The target was a DUF1488 domain-containing protein from Bradyrhizobium.

Target sequence: MIEFPNHSRSYDQTRRAVRFWGHDSAIEASFFIDEGALKRIQPDARPDESGFLNAFDSNRDAICAAAARIYVRGSRGSYNLVAANF

Starting nanobody, numbered sequentially along the chain: EVQLQASGGGLVQAGGSLRLSCAASRSLSNVEKSGWYRQAPGKQRELVASIFGPGDTYYPDSVKGRFAISRDNAENTVYLQMNSLKPEDTAVYYCNTDLDDDRRFWGQGTQVTVSS

Folding the sequences together gives this model.
């Protein structure tokens, strides 16, 4: 079962998304949630890096739950969350 | 481009300690994460420790409480302190640093052998 025990995240300017990490025992997976998904979750999010990071932080539990739903052990090291996932 | 040089491996008795070092060719202050992985013969490479940009850490249960990752930004070096070593910790240990998901860099491995 993948877990999200650390709260680290960063804004990826090239992807226009927030990167965060999940851990499945000794497997570490990267997740990206794009700006469209963040706006779906929090429509009043400011449309800049700090605004998207704040939207992520304020909605972390729901975002991590969505990440857990798309995670497949051994499938890949990186996953994308888009508006359709919410 | 980040070049990484891992060192500090060797032969140690069970219950002993080793400290691995991973010297980076450039500053580690801007990286998203650094980590230590290990690979034993016939097994897949596995994570043993991560340290993230803000300083948060992660350890899988197999090493939690025995291993500690740290970063010295003045020396551009990531360390792995390994205590209470067991024969099942025997592996080649690799360090890595991620500038981002697309720019991941790996060091050469350093052998750790734990004898009973």
């Amino acid at each position: 079962m993948i877990e999200f025990p650390n709260h680290s995240r960063s804004y990826d300017q090239t992807r226009r998304a927030v990167r965060f990490w999940g851990h499945d025992s000794a497997i570490e997976a990267s997740f990206f949630i794009d700006e469209g998904a963040l706006k779906r979750i929090q429509p009043d999010a400011r449309p800049d890096e700090s605004g998207f990071l704040n939207a992520f932080d304020s909605n972390r539990d729901a975002i991590c739950a969505a990440a857990a739903r798309i995670y497949v052990r051994g499938s890949r090291g990186s996953y994308n969350l888009v508006a359709a996932n919410f | 481009e980040v070049q990484l040089q891992a060192s500090g491996g060797g032969l140690v008795q069970a219950g002993g300690s080793l400290r691995l070092s991973c010297a980076a060719s450039r500053s580690l202050s801007n990286v998203e994460k650094s980590g230590w992985y290990r690979q034993a013969p016939g097994k897949q490479r596995e994570l043993v420790a991560s340290i993230f940009g803000p300083g948060d850490t992660y350890y899988p249960d197999s090493v939690k409480g025995r291993f500690a990752i740290s970063r010295d930004n003045a020396e551009n070096t990531v360390y792995l302190q390994m205590n209470s070593l067991k024969p099942e910790d025997t592996a080649v240990y690799y360090c890595n640093t991620d500038l981002d998901d697309d720019r991941r860099f790996w060091g050469q491995g350093t052998q750790v052998t734990v004898s009973s």

All structures and binding outcomes here were computed, and none was tested by experiment.

## Variant 1: position 33

Changing the binder's lysine 33 to alanine, in CDR1, gave what was expected to be a weaker binder. Lys33 had rested against the target's Trp21 and Glu28 and formed a salt bridge with the latter. Alanine, short and uncharged, only grazed the target's Arg40. The nanobody shifted and lost contacts in CDR2 and CDR3, suggesting that the lysine helped hold it in place.

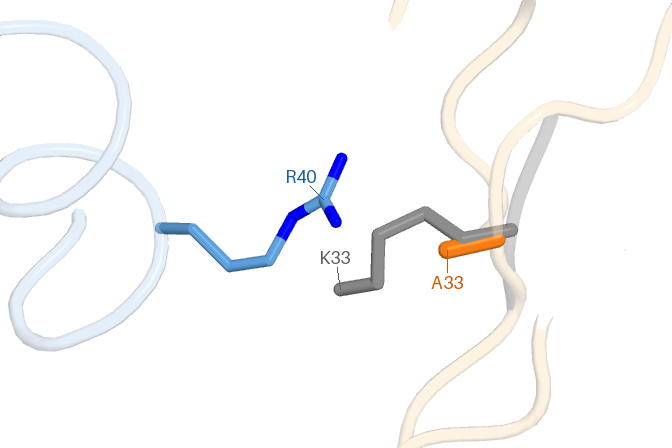
Lysine 33 to alanine near the target's Arg40, with the old binder laid onto the new pose, the old side chain in gray, the new in orange and target residues in blue. Throughout, dashed lines are the polar contacts of just the one model drawn; the discussion ignores those that don't recur across predictions.

## Variant 2: position 57

With threonine 57 to histidine, in CDR2, the nanobody was expected to be a stronger binder. Threonine had made no steady contact, whereas the backbone of His57 hydrogen-bonded to the target's Asn6. The neighbouring Asp56 also gained a bond to the backbone of the target's Ser8. Since histidine bonded through its backbone, it may have helped by settling the loop. This became the best design so far.

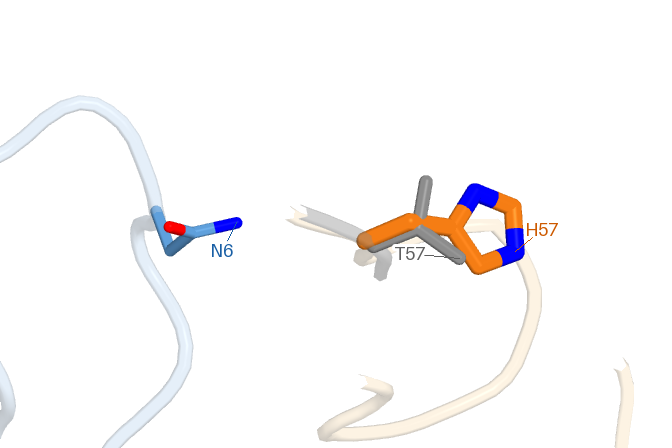
Threonine 57 to histidine beside the target's Asn6.

## Variant 3: position 98

Aspartate 98 to glutamate, in CDR3, was expected to weaken binding. The salt bridge with the target's Arg19 survived, but the longer side chain brought its charge near the target's Glu28, and the binder's Asp101 lost its bridge to the target's Arg15. The extra length probably disturbed the surrounding charge pairs.

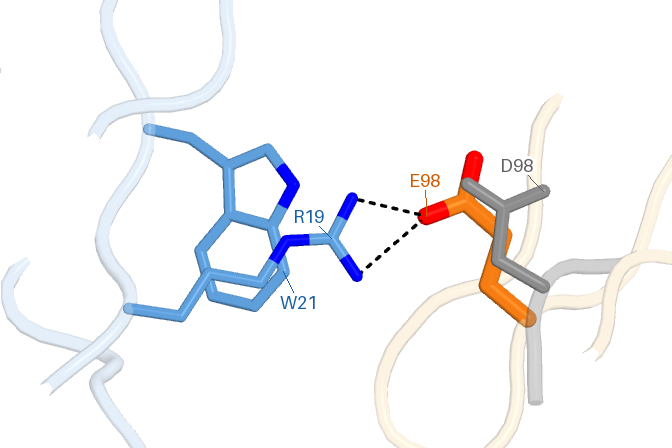
Aspartate 98 to glutamate with the target's Arg19 and Trp21.

## Variant 4: positions 58 and 101

Combining tyrosine 58 to asparagine in CDR2 with aspartate 101 to glutamate in CDR3 produced a far weaker predicted binder. Tyr58 had lain against the target's Pro5 and His23 and hydrogen-bonded to the Ser25 backbone; the smaller asparagine kept only His23. Glu101 still paired with the target's Arg19, but lost the Arg15 salt bridge and exchanged a hydrogen bond to Ser78 for one to Ser30. Either substitution could have been responsible.

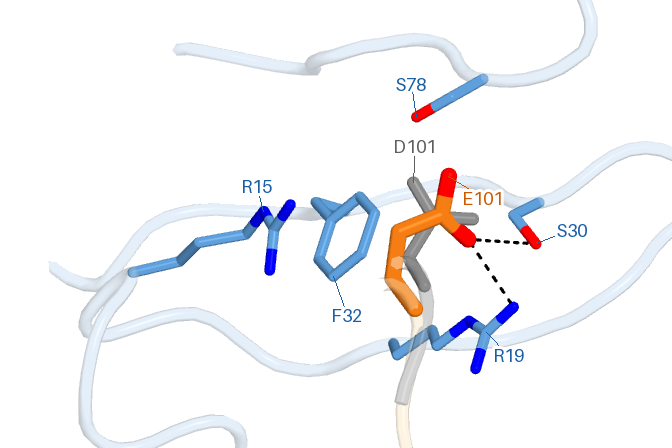
Aspartate 101 to glutamate among the target's Arg15, Arg19, Ser30, Phe32 and Ser78.

## Variant 5: positions 52 and 56

Phenylalanine 52 to leucine and aspartate 56 to glutamate, both in CDR2, were together expected to make a much weaker binder. The phenylalanine ring had spanned the target's Asn6, Ser8, Trp21 and His23, while leucine reached only Asn6 and Trp21. Glu56 lost the hydrogen bond to the target's Asn6 but bonded to Ser8 and the His7 backbone. Reduced aromatic contact was a plausible cause, though it was not isolated.

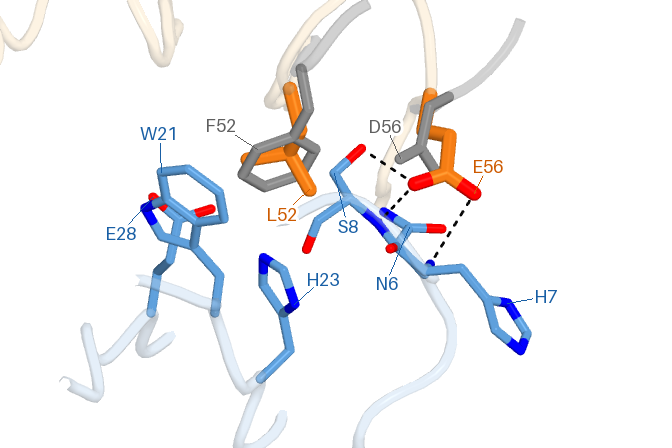
Phenylalanine 52 to leucine and aspartate 56 to glutamate near the target's Asn6, His7, Ser8, Trp21 and His23.

## Variant 6: positions 98 and 102

A far weaker binder was expected from aspartate 98 to lysine with aspartate 102 to valine, both in CDR3. The aspartates had formed salt bridges with the target's Arg19 and Arg15, respectively. The variant could not be placed reliably on the target, so its contacts were unknown. Removing both acids and adding a positive charge probably suited these arginines poorly.

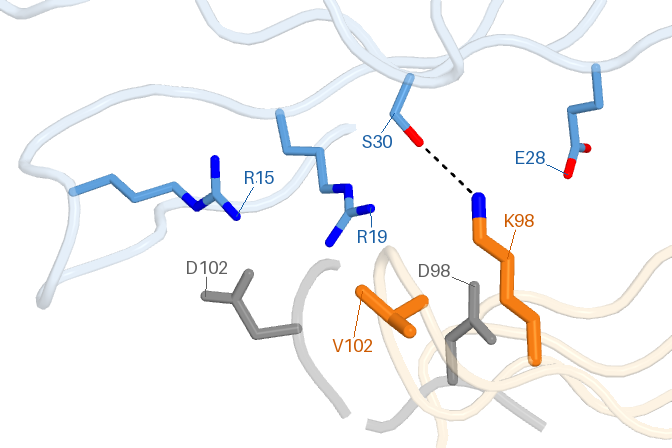
Aspartate 98 to lysine and aspartate 102 to valine near the target's Arg15 and Arg19.

## Variant 7: position 33

Lysine 33 to threonine left the nanobody a much weaker predicted binder, with no dependable binding arrangement. Like alanine, threonine lacks the length and charge with which lysine had lain along the target's Trp21 and paired with Glu28, which probably explained the loss.

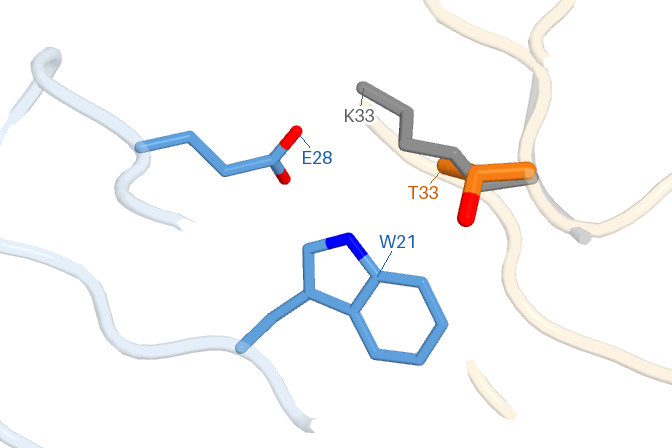
Lysine 33 to threonine, laid onto the earlier design's pose, with the target's Trp21 and Glu28.

## Variant 8: position 50

Serine 50 to arginine, in CDR2, was expected to leave binding about the same. Serine's hydrogen bond to the target's Glu28 became a salt bridge, but the binder's Lys33 lost its own bridge to that residue. The arginine apparently just displaced an existing partner, and it was not kept.

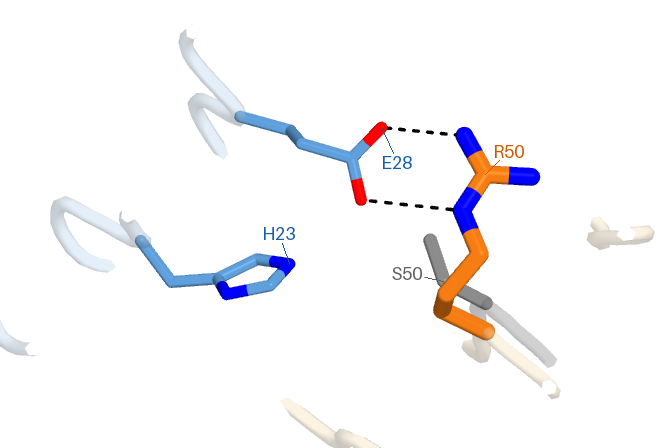
Serine 50 to arginine with the target's His23 and Glu28.

## Variant 9: position 33

Lysine 33 to alanine, now in the design carrying His57, was expected to give a far weaker binder. Contact between this position and the target's Trp21 and Glu28 again vanished, and the nanobody adopted a different orientation, with alanine just brushing the target's Arg40. His57 did not make up for the missing lysine.

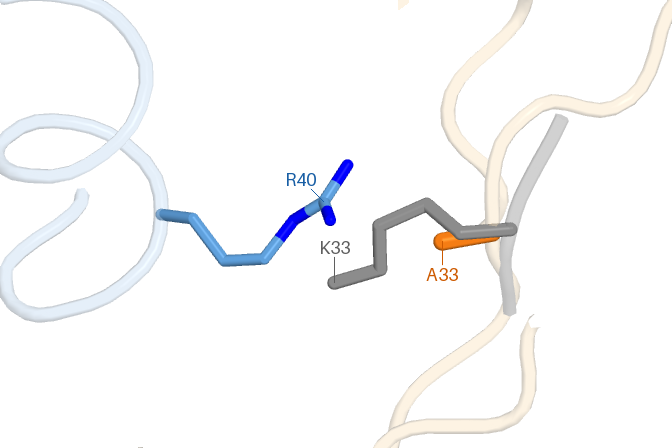
Lysine 33 to alanine near the target's Arg40, with the old binder laid onto the new pose.

## Variant 10: position 50

The variant with serine 50 to threonine was expected to be a weaker binder. Threonine preserved the hydrogen bond to the target's Glu28, although the binder's Asp56 lost its bond to the target's Ser8 backbone. These contacts did not clearly explain the decline, and size alone seemed unlikely, since arginine had been tolerated.

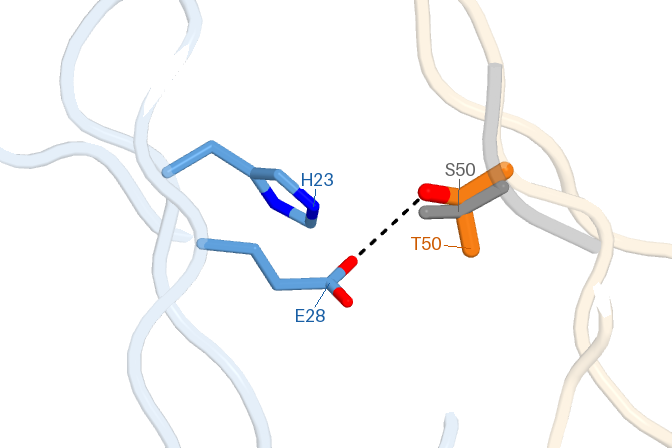
Serine 50 to threonine with the target's His23 and Glu28.

## Variant 11: position 56

Predicted binding weakened with aspartate 56 to asparagine. Aspartate had hydrogen-bonded to the target's Asn6 and Ser8, which the similarly sized amide hardly touched. The binder's His57 also lost its bond to the target's Asn6, and Glu32 in CDR1 lost its links to the target's Ser10 and Arg19. A carboxylate, the better hydrogen-bond acceptor, seemed to suit this loop of the target.

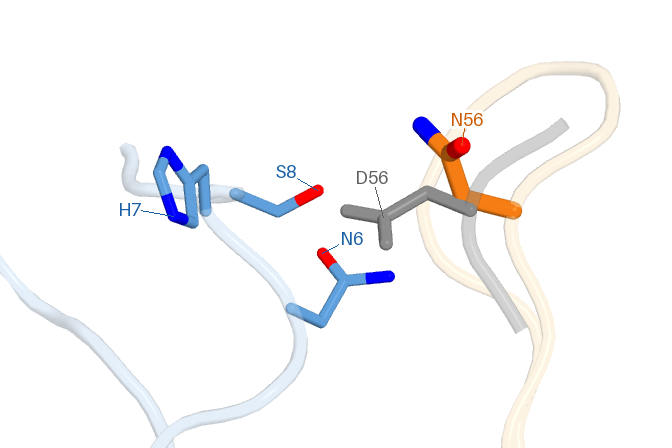
Aspartate 56 to asparagine beside the target's Asn6, His7 and Ser8.

## Variant 12: position 58

Tyrosine 58 to glutamine was expected to make a far weaker binder, and no trustworthy complex emerged. Glutamine can form hydrogen bonds but lacks the flat ring that had covered the target's Pro5 and His23. Together with the earlier asparagine variant, this suggested that the ring mattered.

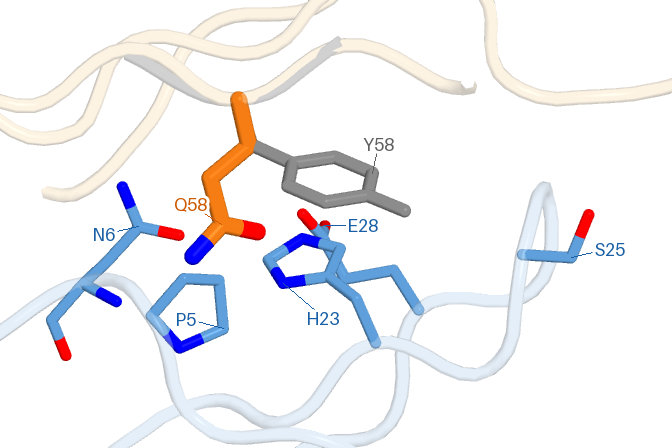
Tyrosine 58 to glutamine, laid onto the earlier design's pose, near the target's Pro5, His23 and Ser25.

## Variant 13: positions 33 and 54

Lysine 33 to arginine in CDR1, with proline 54 to aspartate in CDR2, yielded a stronger predicted binder. Arginine, also long and positive, preserved the contact with the target's Trp21 and the salt bridge to Glu28. Where proline had made no lasting contact, Asp54 hydrogen-bonded to the target's Ser8, taking over that role from the binder's Asp56. Neither substitution could be credited alone, and both were carried into the new best design so far.

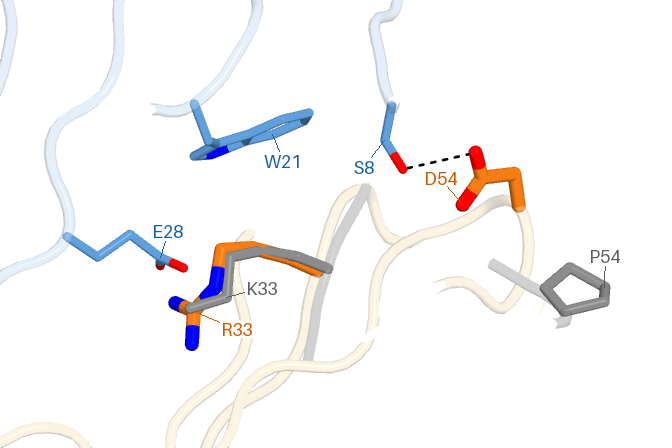
Lysine 33 to arginine and proline 54 to aspartate with the target's Ser8, Trp21 and Glu28.

## Variant 14: positions 32 and 33

Glutamate 32 to phenylalanine and arginine 33 to lysine, both in CDR1, were expected to give a much weaker binder. Glu32 had hydrogen-bonded to the target's Ser10 and formed a salt bridge with Arg19. The new ring spread across the target's Ser8, Arg9, Ser10, Arg19 and Trp21 but could make neither bond, and the binder's Asp98 also lost its bridge to Arg19. Lysine still paired with the target's Glu28, so the missing acid was the likelier, though unproven, cause.

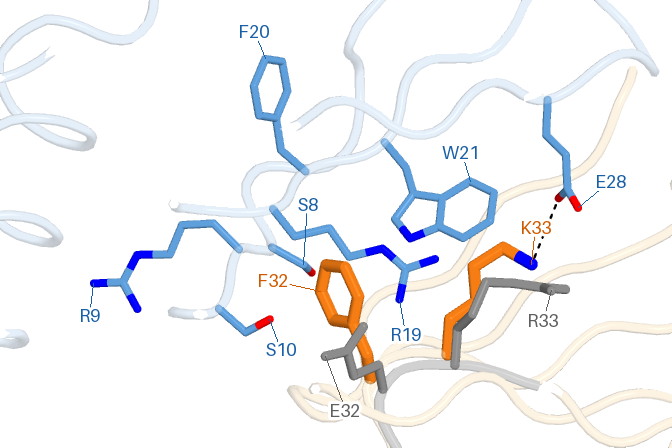
Glutamate 32 to phenylalanine and arginine 33 to lysine near the target's Ser10, Arg19, Trp21 and Glu28.

## Variant 15: positions 54 and 57

Aspartate 54 to proline with histidine 57 to threonine restored the starting CDR2, and a weaker binder was expected. Proline lost the hydrogen bond to the target's Ser8, although the binder's Asp56 resumed bonding to it. Position 57 only skimmed the target's Asn6, both before and after. At least one of Asp54 and His57 therefore seemed useful alongside Arg33.

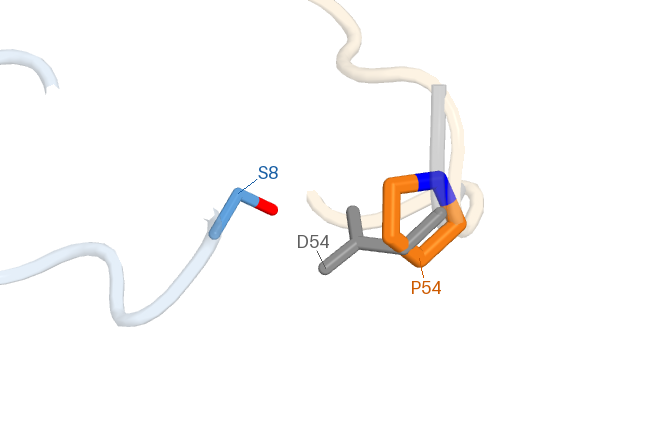
Aspartate 54 to proline beside the target's Ser8.

## Variant 16: position 50

Expected binding stayed about level after serine 50 to aspartate. The side chain switched its hydrogen bond from the target's Glu28 to His23, while the binder's framework Tyr37 gained a bond to Glu28, perhaps compensating. This position had now tolerated either charge without benefit, and serine was retained.

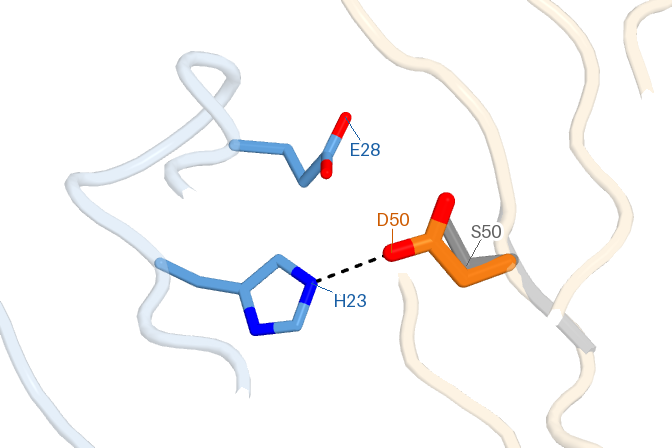
Serine 50 to aspartate with the target's His23 and Glu28.

## Variant 17: position 102

On its own, aspartate 102 to valine was expected to bind about as well as the best design so far, and was not adopted. Valine gave up the salt bridge to the target's Arg15, and the binder's Glu32 lost its bridge to the target's Arg19. Asp102 thus seemed dispensable, which pointed to Lys98 as the main problem in variant 6, although the parent design differed.

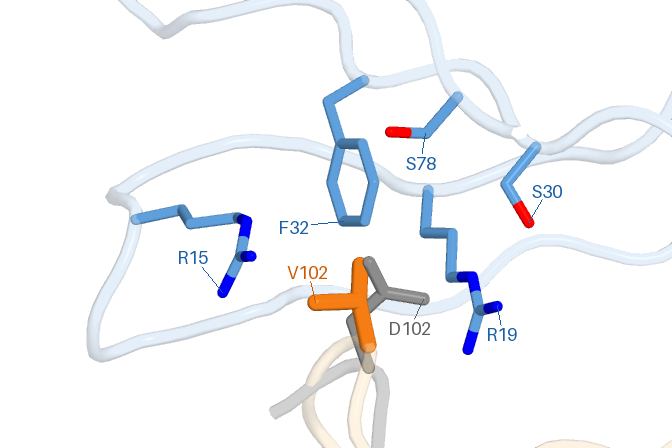
Aspartate 102 to valine near the target's Arg15, Arg19 and Phe32.

## Variant 18: position 100

Aspartate 100 to proline, in CDR3, was expected to make a stronger binder. Aspartate had no consistent partner, and proline only brushed the target's Asp12, so direct contact explained little. Proline may have stiffened the loop or helped by removing an acid near Asp12. The binder's Asp98 gained closer contact with the target's Arg19, despite also nearing the like charge of Glu28. This became the best design so far.

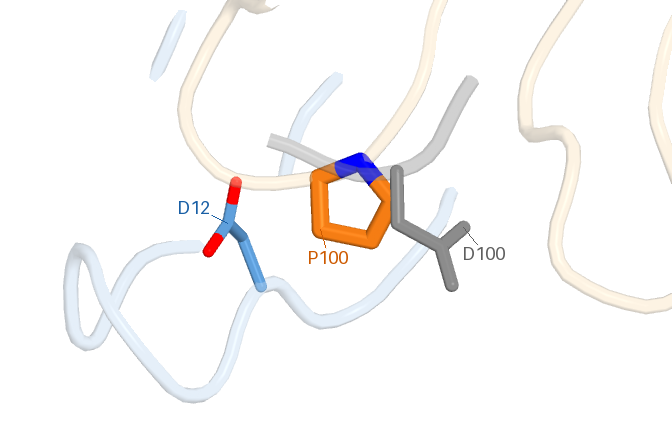
Aspartate 100 to proline beside the target's Asp12.

## Variant 19: positions 32 and 33

Pairing glutamate 32 to asparagine with arginine 33 to lysine resulted in a far weaker predicted binder. Asparagine hydrogen-bonded to the target's Ser10 and removed a like-charge approach to Asp12, but lost the Arg19 salt bridge. Lysine kept arginine's contacts with the target's Trp21 and Glu28. The acid at 32 again appeared important, but both variants that removed it also removed Arg33, so their effects could not be separated.

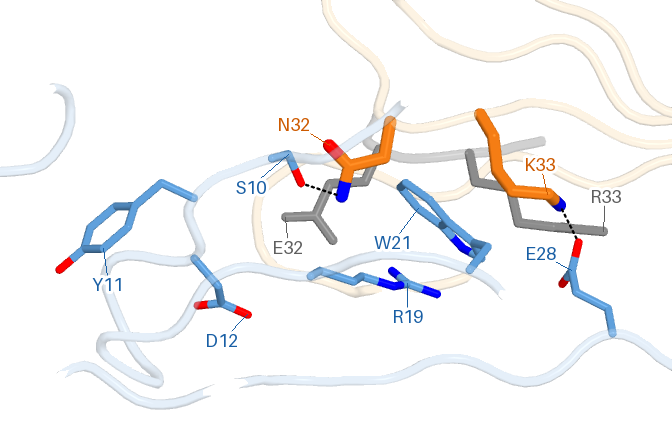
Glutamate 32 to asparagine and arginine 33 to lysine near the target's Ser10, Asp12, Arg19, Trp21 and Glu28.

## The final design

The best design overall was variant 18, carrying lysine 33 to arginine, proline 54 to aspartate, threonine 57 to histidine and aspartate 100 to proline. It was expected to be a far stronger binder than the starting nanobody, and its interface was modelled with confidence.

Final sequence: EVQLQASGGGLVQAGGSLRLSCAASRSLSNVERSGWYRQAPGKQRELVASIFGDGDHYYPDSVKGRFAISRDNAENTVYLQMNSLKPEDTAVYYCNTDLPDDRRFWGQGTQVTVSS

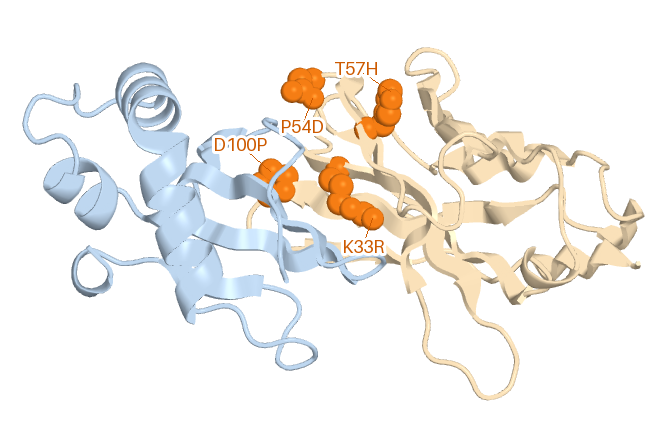
The final complex, with the target in pale blue, the binder in pale orange and the side chains that differ from the start as orange spheres.

## What the predictions favored

The predictions favored a long, positive side chain at binder position 33, lying against the target's Trp21 and pairing with Glu28. They also favored acids facing the target's Arg19: aspartate at 98 and probably glutamate at 32. In CDR2, Tyr58 covered the target's Pro5 and His23, and Phe52, tested less directly, lay against Trp21. Short acids at binder positions 54 and 56 supplied hydrogen bonds to the target's Ser8 and Asn6. Framework Leu47, never varied, joined the target's Ala26 backbone to backbone.

His57 and Pro100 improved predicted binding with little direct contact, possibly by shaping their loops. Binder positions 50 and 102 were more forgiving, though threonine at 50 was disfavored. The substitutions to avoid were short, neutral residues at 33, amides at 56 or 58, and glutamate or probably lysine at 98. Removing Glu32 and Arg33 together was also strongly disfavored, even when the replacement at 32 touched more of the target.